Engineer: The target is NrdH-redoxin from Bacillaceae, and the binder is a nanobody.
Target sequence: MKIELFTQDGCPPCEFLKNYLKEMNASYIEYNVSKDETAKKRMMFELDSFSTPTLIIDDEIIRGVQMEQIDAALQKR
Starting nanobody: QVQLQESGGGLVQPGGSLRLSCIASGRTDSINLMGWFRQVPGKERTFVSGIYLDDGTTYYVNSVKGRFTISRDRAKNTVYLQMNSLKPEDTAVYYCAANDKGTGEQYWGQGTQVTVSS
All structures and binding effects discussed here are computed predictions; none of them has been measured in the laboratory.

Engineer: Counting straight along the chain, take Gly35 to Leu, in CDR1. The glycine only grazes the target's Phe50. Is this variant worse at binding than the incumbent, the starting design?

Analyst: Yes, it is predicted to be much worse, so the incumbent stays. The model finds no placement for Leu35 that can be trusted. Leucine is far bulkier than glycine, and that added size may not be tolerated here.

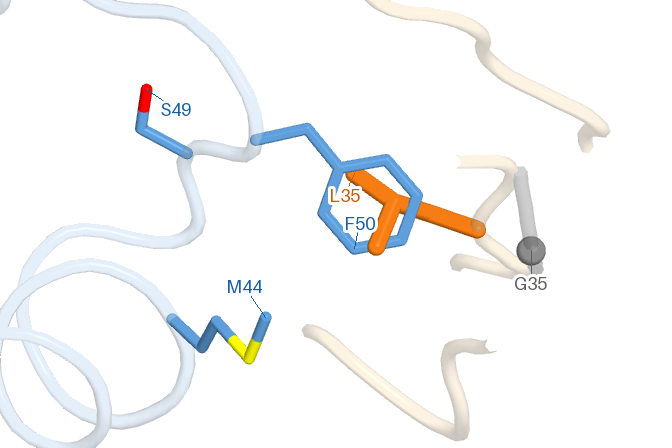
Gly35 to Leu, laid onto the earlier design's pose, with the old side chain in gray, the new one in orange and the target's Met44, Ser49 and Phe50 in blue. Only one of the repeated predictions is pictured each time, with dashes for its possible hydrogen bonds; a bond that most other predictions lack is treated as absent in the text.

Engineer: Next is Leu33 to Ile, also in CDR1. The leucine rests against two target residues, Met44 and Phe50. Is the substitution likely to make the binder stickier toward the target?

Analyst: Yes, it is predicted to be stickier, and Ile33 is carried forward in the new incumbent. The contacts don't explain why. Ile33 keeps Phe50 but gives up Met44, and elsewhere the binder's Phe37 loses Ser49, Tyr59 loses Phe45, and Gln106 loses a hydrogen bond to the backbone of Phe50. What can be said is that the position stays greasy and still meets an aromatic ring.

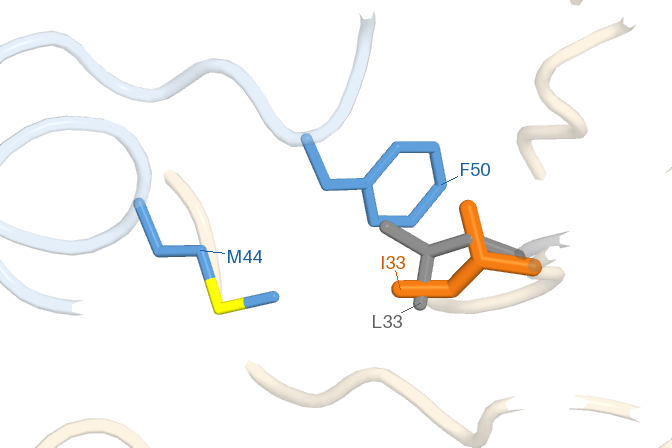
Leu33 to Ile, beside the target's Met44 and Phe50.

Engineer: Now a triple: Met34 to Trp and Gly35 to Ile in CDR1, with Lys101 to Gln in CDR3. Met34 and Gly35 each brush the target's Phe50, while Lys101 lies against Gln8 and Gly10. Rate it as a modification to the binder's binding.

Analyst: Harmful, most likely, and by a wide margin; the incumbent is unchanged. None of the three new side chains gets a dependable predicted position. Two of them add bulk and the third removes a positive charge, but the variant can't say which matters.

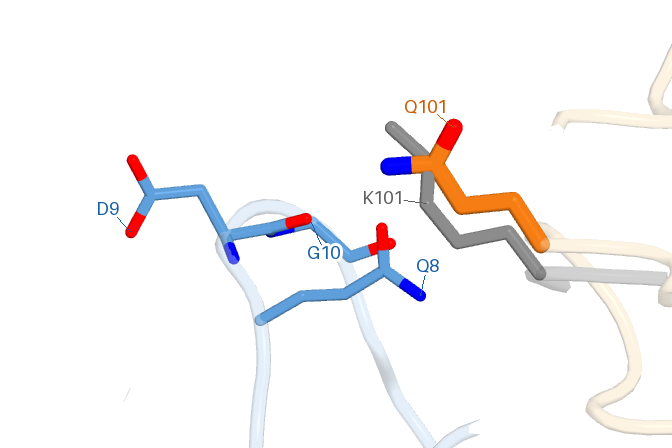
Lys101 to Gln, laid onto the earlier design's pose, near the target's Gln8, Asp9 and Gly10.

Engineer: Another triple: Tyr59 to Arg in CDR2, with Gly104 to Ala and Gln106 to Arg in CDR3. Tyr59 hydrogen-bonds to the target's Glu37 and Lys40 and lies against both, plus Lys41 and Met44. Gly104 skims Pro13, Thr52 and Gly64. Gln106 sits on Phe50 and Ser51, with a hydrogen bond to Ser51. Is this likely to strengthen binding?

Analyst: No, it probably weakens it a great deal, and the incumbent holds. The predicted pose itself changes. Arg59 now pairs with Glu46 but sits close to Arg42, Arg106 forms a salt bridge with Asp48 and hydrogen bonds to the backbone of Met44 and Phe45, and Ala104 just touches Met44. The like charges of Arg59 and Arg42 may be one cost, though the three substitutions can't be separated.

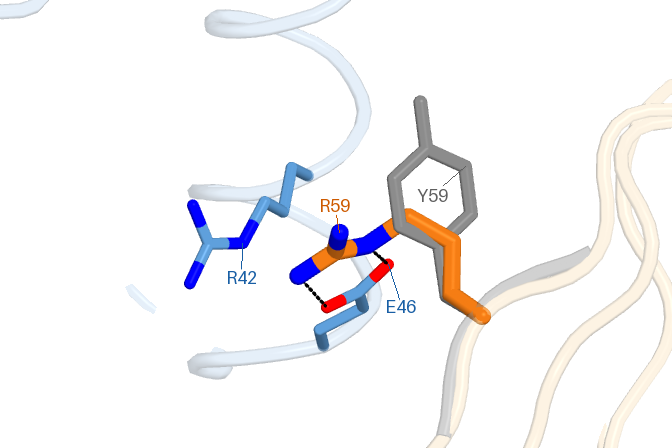
Tyr59 to Arg, with the old binder laid onto the new pose, near the target's Arg42 and Glu46.

Engineer: A single substitution in CDR3: Thr103 to Tyr. The threonine merely grazes the target's Pro13. Bluntly, is it bad news for binding?

Analyst: Yes, predicted binding suffers, so Thr103 stays. Tyr103 grazes Pro13 just as the threonine did. Elsewhere, Tyr59 gains Phe45 but loses its hydrogen bond to Lys40, and Gln106 gains one to the backbone of Ser51. That mixed exchange doesn't clearly account for the loss.

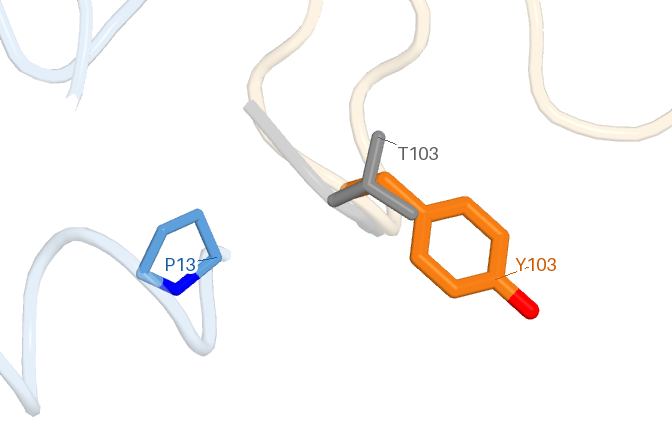
Thr103 to Tyr, beside the target's Pro13.

Engineer: Gly104 to Asp, in CDR3. The glycine skims the target's Pro13, Thr52 and Gly64. True or false: it strengthens binding to the target.

Analyst: False; binding is predicted to get much weaker, and the incumbent remains. Asp104 has no reliable modelled position. Aspartate brings both size and charge to a spot where glycine has no side chain, and the size alone may be a problem.

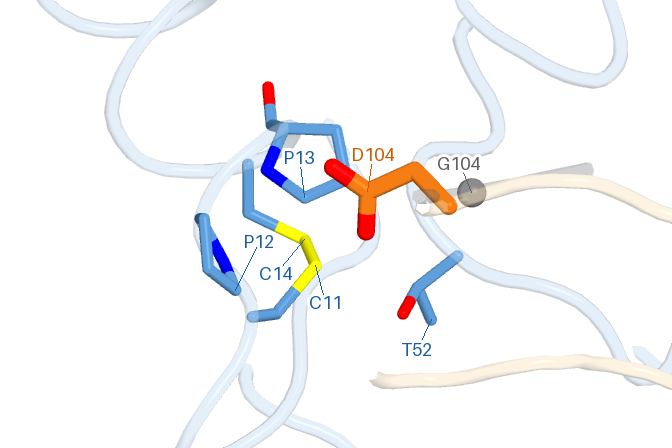
Gly104 to Asp, laid onto the earlier design's pose, near the target's Cys11, Pro12, Pro13, Cys14 and Thr52.

Engineer: Gln106 to Glu, in CDR3. The glutamine sits on the target's Phe50 and Ser51 and hydrogen-bonds to Ser51. Is this variant worse at binding than the incumbent?

Analyst: No, it is predicted to be better, and Glu106 joins Ile33 in the new incumbent. Glu106 keeps the hydrogen bond to Ser51 and its place against that residue, but no longer rests on Phe50. The new negative charge may help, yet no listed contact shows how.

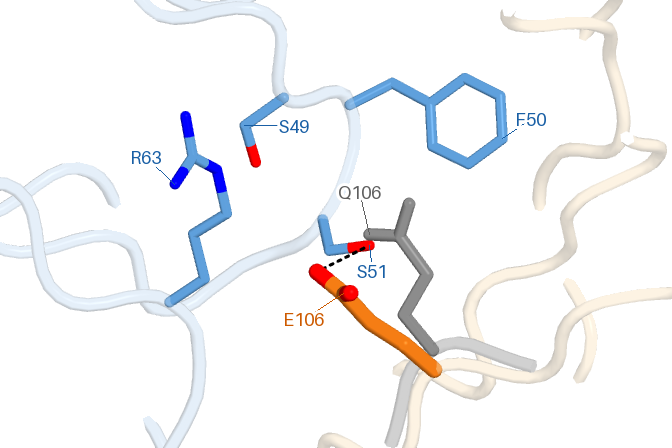
Gln106 to Glu, near the target's Ser49, Phe50, Ser51 and Arg63.

Engineer: Three together: Asn32 to Asp in CDR1, with Lys101 to Arg and Thr103 to Tyr in CDR3. Asn32 hydrogen-bonds to the target's Gln8. Lys101 lies against Gln8 and Gly10 and hydrogen-bonds to the backbone of Asp9. Thr103 skims Pro13. Is the set likely to make the binder stickier?

Analyst: No, it is predicted to be far less sticky, and none of it is kept. Asp32 retains the bond to Gln8. Arg101 only brushes a stretch from Gln8 to Pro13, without the old hydrogen bond, and Tyr103 holds nothing lasting. Losing that anchor at Asp9 may contribute, but the blame can't be divided.

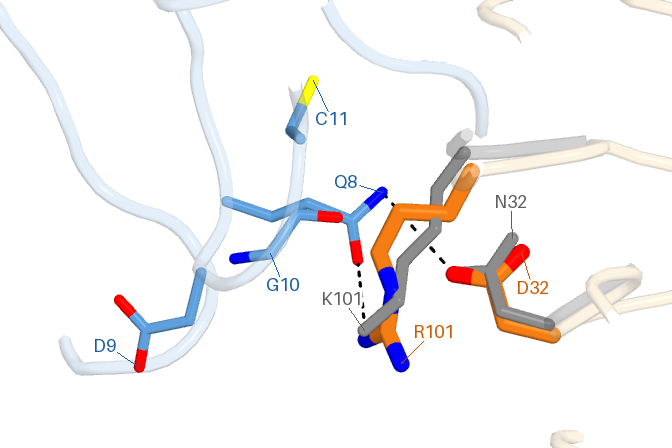
Lys101 to Arg and Asn32 to Asp, near the target's Gln8, Asp9, Gly10 and Cys11.

Engineer: A related set: Ile31 to Thr in CDR1, with Lys101 to Arg and Thr103 to Tyr in CDR3. Ile31 has no lasting contact with the target. Lys101 has the Gln8, Gly10 and Asp9 contacts just described, and Thr103 grazes Pro13. How does it rate as a modification to binding?

Analyst: Harmful, most likely, and strongly so; the incumbent stands. No new side chain is placed with confidence, so the contacts offer no explanation. Thr103 to Tyr was predicted to cost binding by itself, but the size of this drop can't be pinned on it.

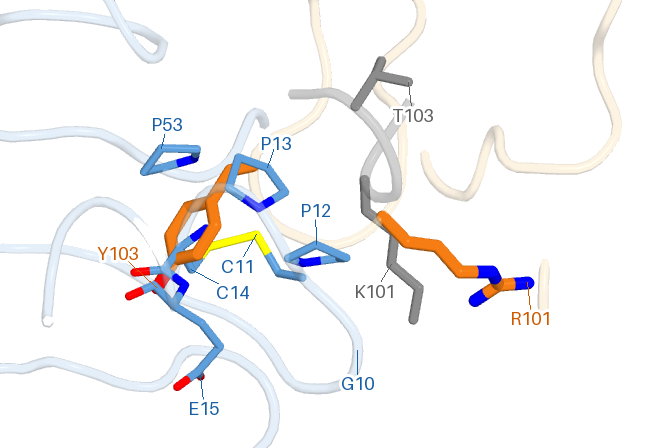
Lys101 to Arg and Thr103 to Tyr, laid onto the earlier design's pose, near the target's Gly10, Cys11, Pro12, Pro13, Cys14, Glu15 and Pro53.

Engineer: Glu105 to Val, in CDR3. The glutamate makes no durable contact with the target. Is the substitution likely to strengthen binding?

Analyst: No, it probably weakens it, so Glu105 stays. Val105 makes no durable contact either. The variant swaps a charged side chain for a greasy one, but the contacts don't show why that should matter.

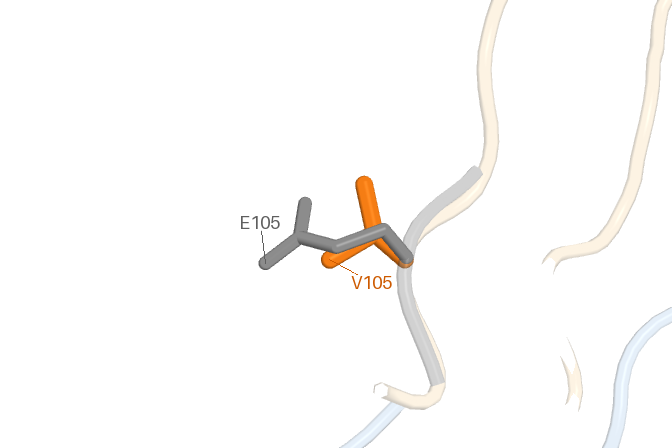
Glu105 to Val, with no target residue close enough to be drawn.

Engineer: Tyr59 to Phe, in CDR2. The tyrosine hydrogen-bonds to the target's Glu37 and Lys40 and rests on both, along with Lys41 and Met44. Is that bad news for binding?

Analyst: Yes, binding is predicted to suffer, and Tyr59 is retained. Phe59 keeps all the packing and even adds Phe45, but both hydrogen bonds disappear. Phenylalanine lacks tyrosine's hydroxyl, so the lost polar contacts are the likely reason.

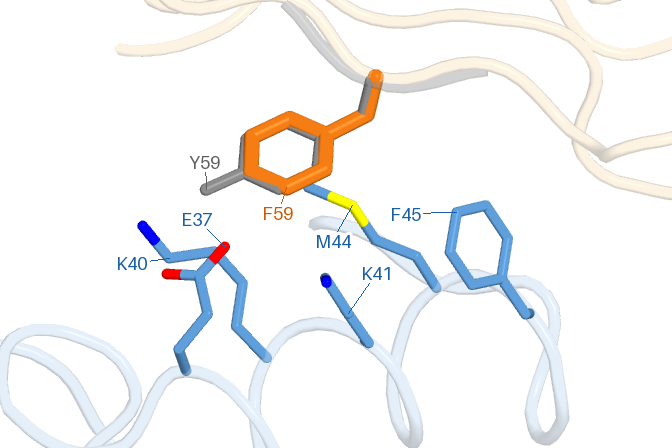
Tyr59 to Phe, among the target's Glu37, Lys40, Lys41, Met44 and Phe45.

Engineer: Met34 to Trp, in CDR1, this time alone. The methionine lightly touches the target's Phe50. True or false: it strengthens binding.

Analyst: False; binding is predicted to get much weaker, and Met34 remains. Trp34 touches Phe50 no more firmly than before. Ile33 gains Met44, but Lys101 loses its hydrogen bond to the backbone of Asp9 and Glu106 no longer rests on Ser51. Tryptophan's bulk may be disturbing its neighbors.

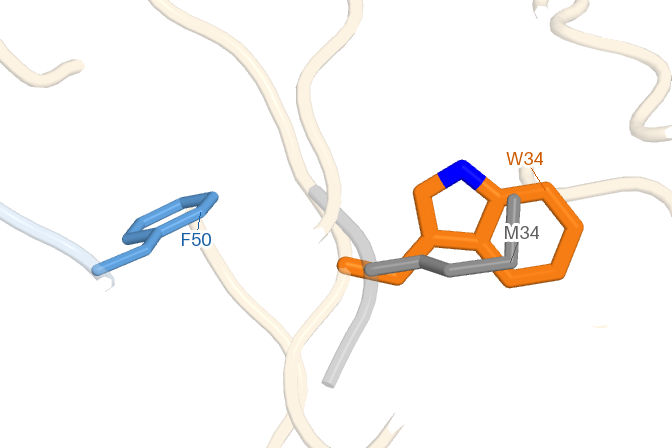
Met34 to Trp, beside the target's Phe50.

Engineer: A triple again: Tyr59 to Asn in CDR2, with Ala98 to Met and Lys101 to Trp in CDR3. Tyr59 has its hydrogen bonds to the target's Glu37 and Lys40 and its packing there and on Lys41 and Met44. Ala98 brushes Phe50. Lys101 lies on Gln8 and Gly10 and bonds to the backbone of Asp9. Is this variant worse than the incumbent?

Analyst: Yes, much worse by prediction, and the incumbent is untouched. None of the new side chains has a trustworthy position. Trading away Tyr59's aromatic ring and Lys101's charge may both hurt, but the variant doesn't isolate either.

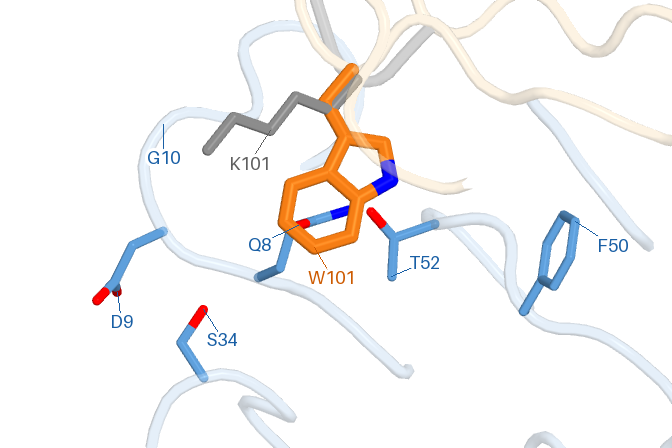
Lys101 to Trp, laid onto the earlier design's pose, near the target's Gln8, Asp9, Gly10, Ser34, Phe50 and Thr52.

Engineer: Gly104 to Ala, in CDR3, now by itself. The glycine skims the target's Pro13, Thr52 and Gly64. Is it likely to make the binder stickier?

Analyst: No, it is predicted to be far less sticky, so Gly104 stays. Ala104 settles against Pro13, while Lys101 loses its hydrogen bond to the backbone of Asp9. Even one extra methyl group may be too much at this position.

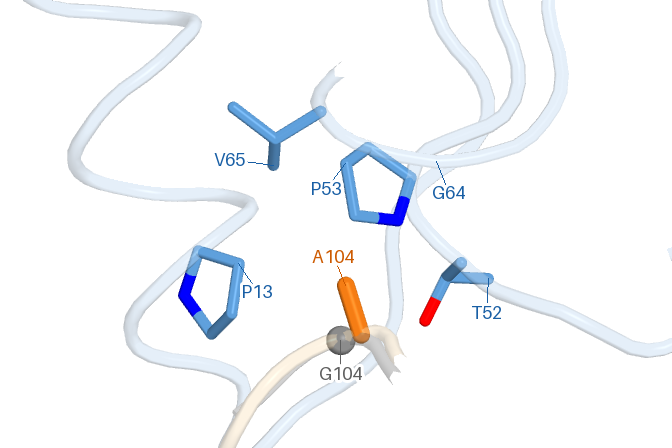
Gly104 to Ala, near the target's Pro13, Thr52, Pro53, Gly64 and Val65.

Engineer: The same glycine with a longer side chain: Gly104 to Met. The starting contacts are again light ones with the target's Pro13, Thr52 and Gly64. How does it rate?

Analyst: Harmful, most likely, by a wide margin; the incumbent stays. Met104 gains packing on Gln8, Cys11 and Pro13, and Glu106 gains a hydrogen bond to the backbone of Phe50. In exchange, Asn32 loses its hydrogen bond to Gln8, Asn99 its packing on Phe50, and Lys101 its packing on Gln8. The larger side chain may be displacing better contacts.

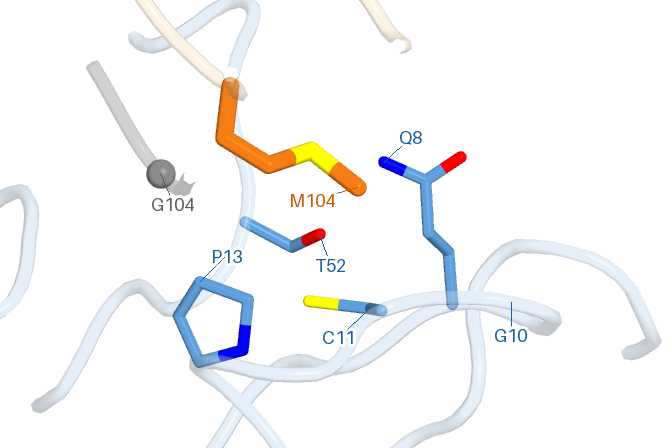
Gly104 to Met, near the target's Gln8, Gly10, Cys11, Pro13 and Thr52.

Engineer: Three together: Asp29 to Phe in CDR1, Thr58 to Glu in CDR2 and Lys101 to Arg in CDR3. Asp29 and Thr58 make no lasting target contact. Lys101 lies on Gln8 and Gly10 and hydrogen-bonds to the backbone of Asp9. Is the set likely to strengthen binding?

Analyst: Yes, predicted binding improves, and all three are carried forward in the new incumbent. Arg101 reproduces the lysine's contacts, as another long, positively charged side chain can. Phe29 and Glu58 still make no lasting contact, so the contacts don't explain the gain or show which substitution supplies it.

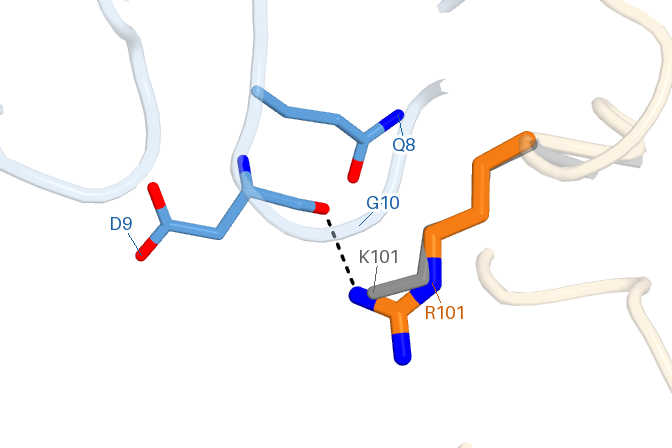
Lys101 to Arg, near the target's Gln8, Asp9 and Gly10.

Engineer: Asn99 to Phe, in CDR3. The asparagine hydrogen-bonds to the target's Gln8 and to the backbone of Thr52, and rests on Phe50 and Ser51. Is this bad news for binding?

Analyst: Yes, binding is predicted to suffer badly, and Asn99 is kept. Phe99 has no dependable modelled position. Its side chain can't form hydrogen bonds like asparagine's, which is a likely part of the loss.

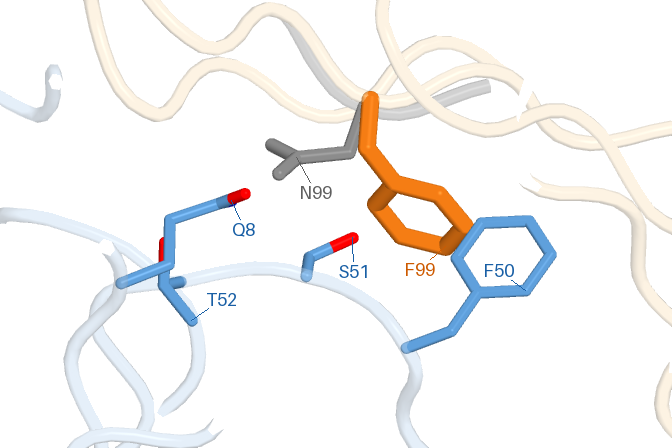
Asn99 to Phe, laid onto the earlier design's pose, near the target's Gln8, Phe50, Ser51 and Thr52.

Engineer: Ile31 to Thr and Asn32 to Asp in CDR1, with Gly102 to Phe in CDR3. Ile31 has no lasting contact, Asn32 hydrogen-bonds to the target's Gln8, and Gly102 skims Pro12 and Pro13. True or false: the set strengthens binding.

Analyst: False; binding is predicted to get weaker, and the incumbent stands. Asp32 only brushes Gln8, Phe102 skims Gly10, Pro12 and Pro13, and Thr31 holds nothing. Tyr59 loses its hydrogen bond to Lys40, and Asn99 loses those to Gln8 and the Thr52 backbone. The lost polar contacts fit the decline, but no single substitution can be blamed.

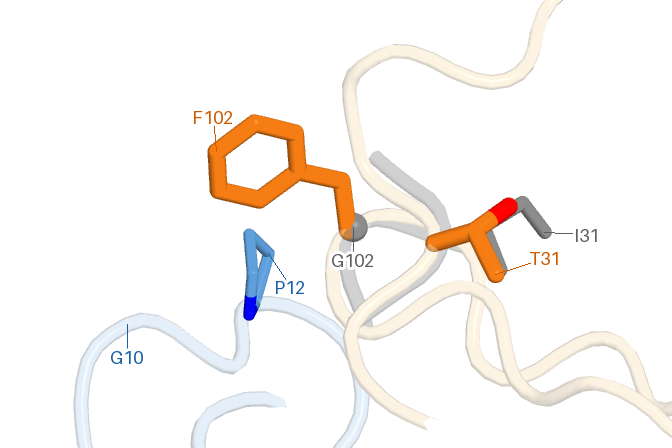
Gly102 to Phe and Ile31 to Thr, near the target's Gly10 and Pro12.

Engineer: Which design is the overall best, then?

Analyst: It is the incumbent carrying Phe29, Ile33, Glu58, Arg101 and Glu106. It is predicted to bind far better than the starting design, and its modelled interface is confident.
Final design: QVQLQESGGGLVQPGGSLRLSCIASGRTFSINIMGWFRQVPGKERTFVSGIYLDDGTEYYVNSVKGRFTISRDRAKNTVYLQMNSLKPEDTAVYYCAANDRGTGEEYWGQGTQVTVSS

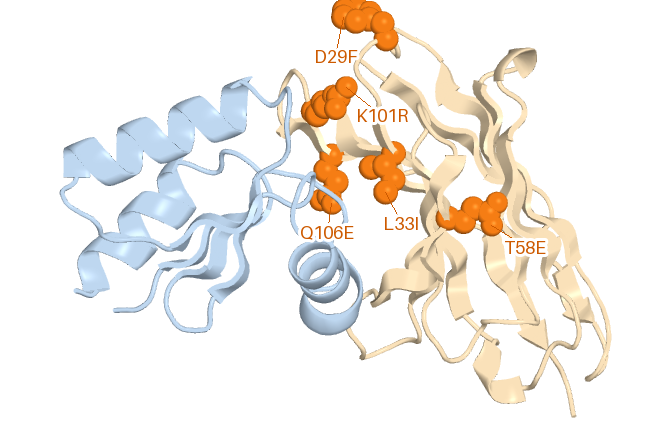
The whole final complex, with the target in pale blue, the binder in pale orange and the side chains that differ from the start as orange spheres.

Engineer: What does this target want from a binder?

Analyst: The predictions favor a greasy center with polar anchors around it. The target's Phe50 and Met44 form that center, met by the binder's Ile33, Phe37, Phe47, Tyr52, Tyr59 and Ala97. Position 33 favors isoleucine over leucine. Phe37, Phe47, Tyr52 and Ala97 were never varied, so their value is inferred from contacts alone.

Position 59 needs an aromatic ring that can also hydrogen-bond to Glu37 and Lys40, since phenylalanine alone is predicted to be weaker. Asn99 should stay polar for Gln8 and the Thr52 backbone. At 106, glutamate is favored over glutamine beside Ser51. At 101, a long, positive side chain reaches Gln8, Gly10 and the Asp9 backbone. Arginine appears there in both better and worse sets, so its own effect is unsettled, as is that of aspartate at 32.

The clearest thing to avoid is bulk at Gly104: alanine, aspartate and methionine each carry a large predicted cost. Leucine at 35 and tryptophan at 34 do too, and tyrosine at 103 a smaller one. Glu105 is also best left alone, though it touches nothing. More contact is not a reliable guide: Met104 gains packing and is still predicted to bind much worse.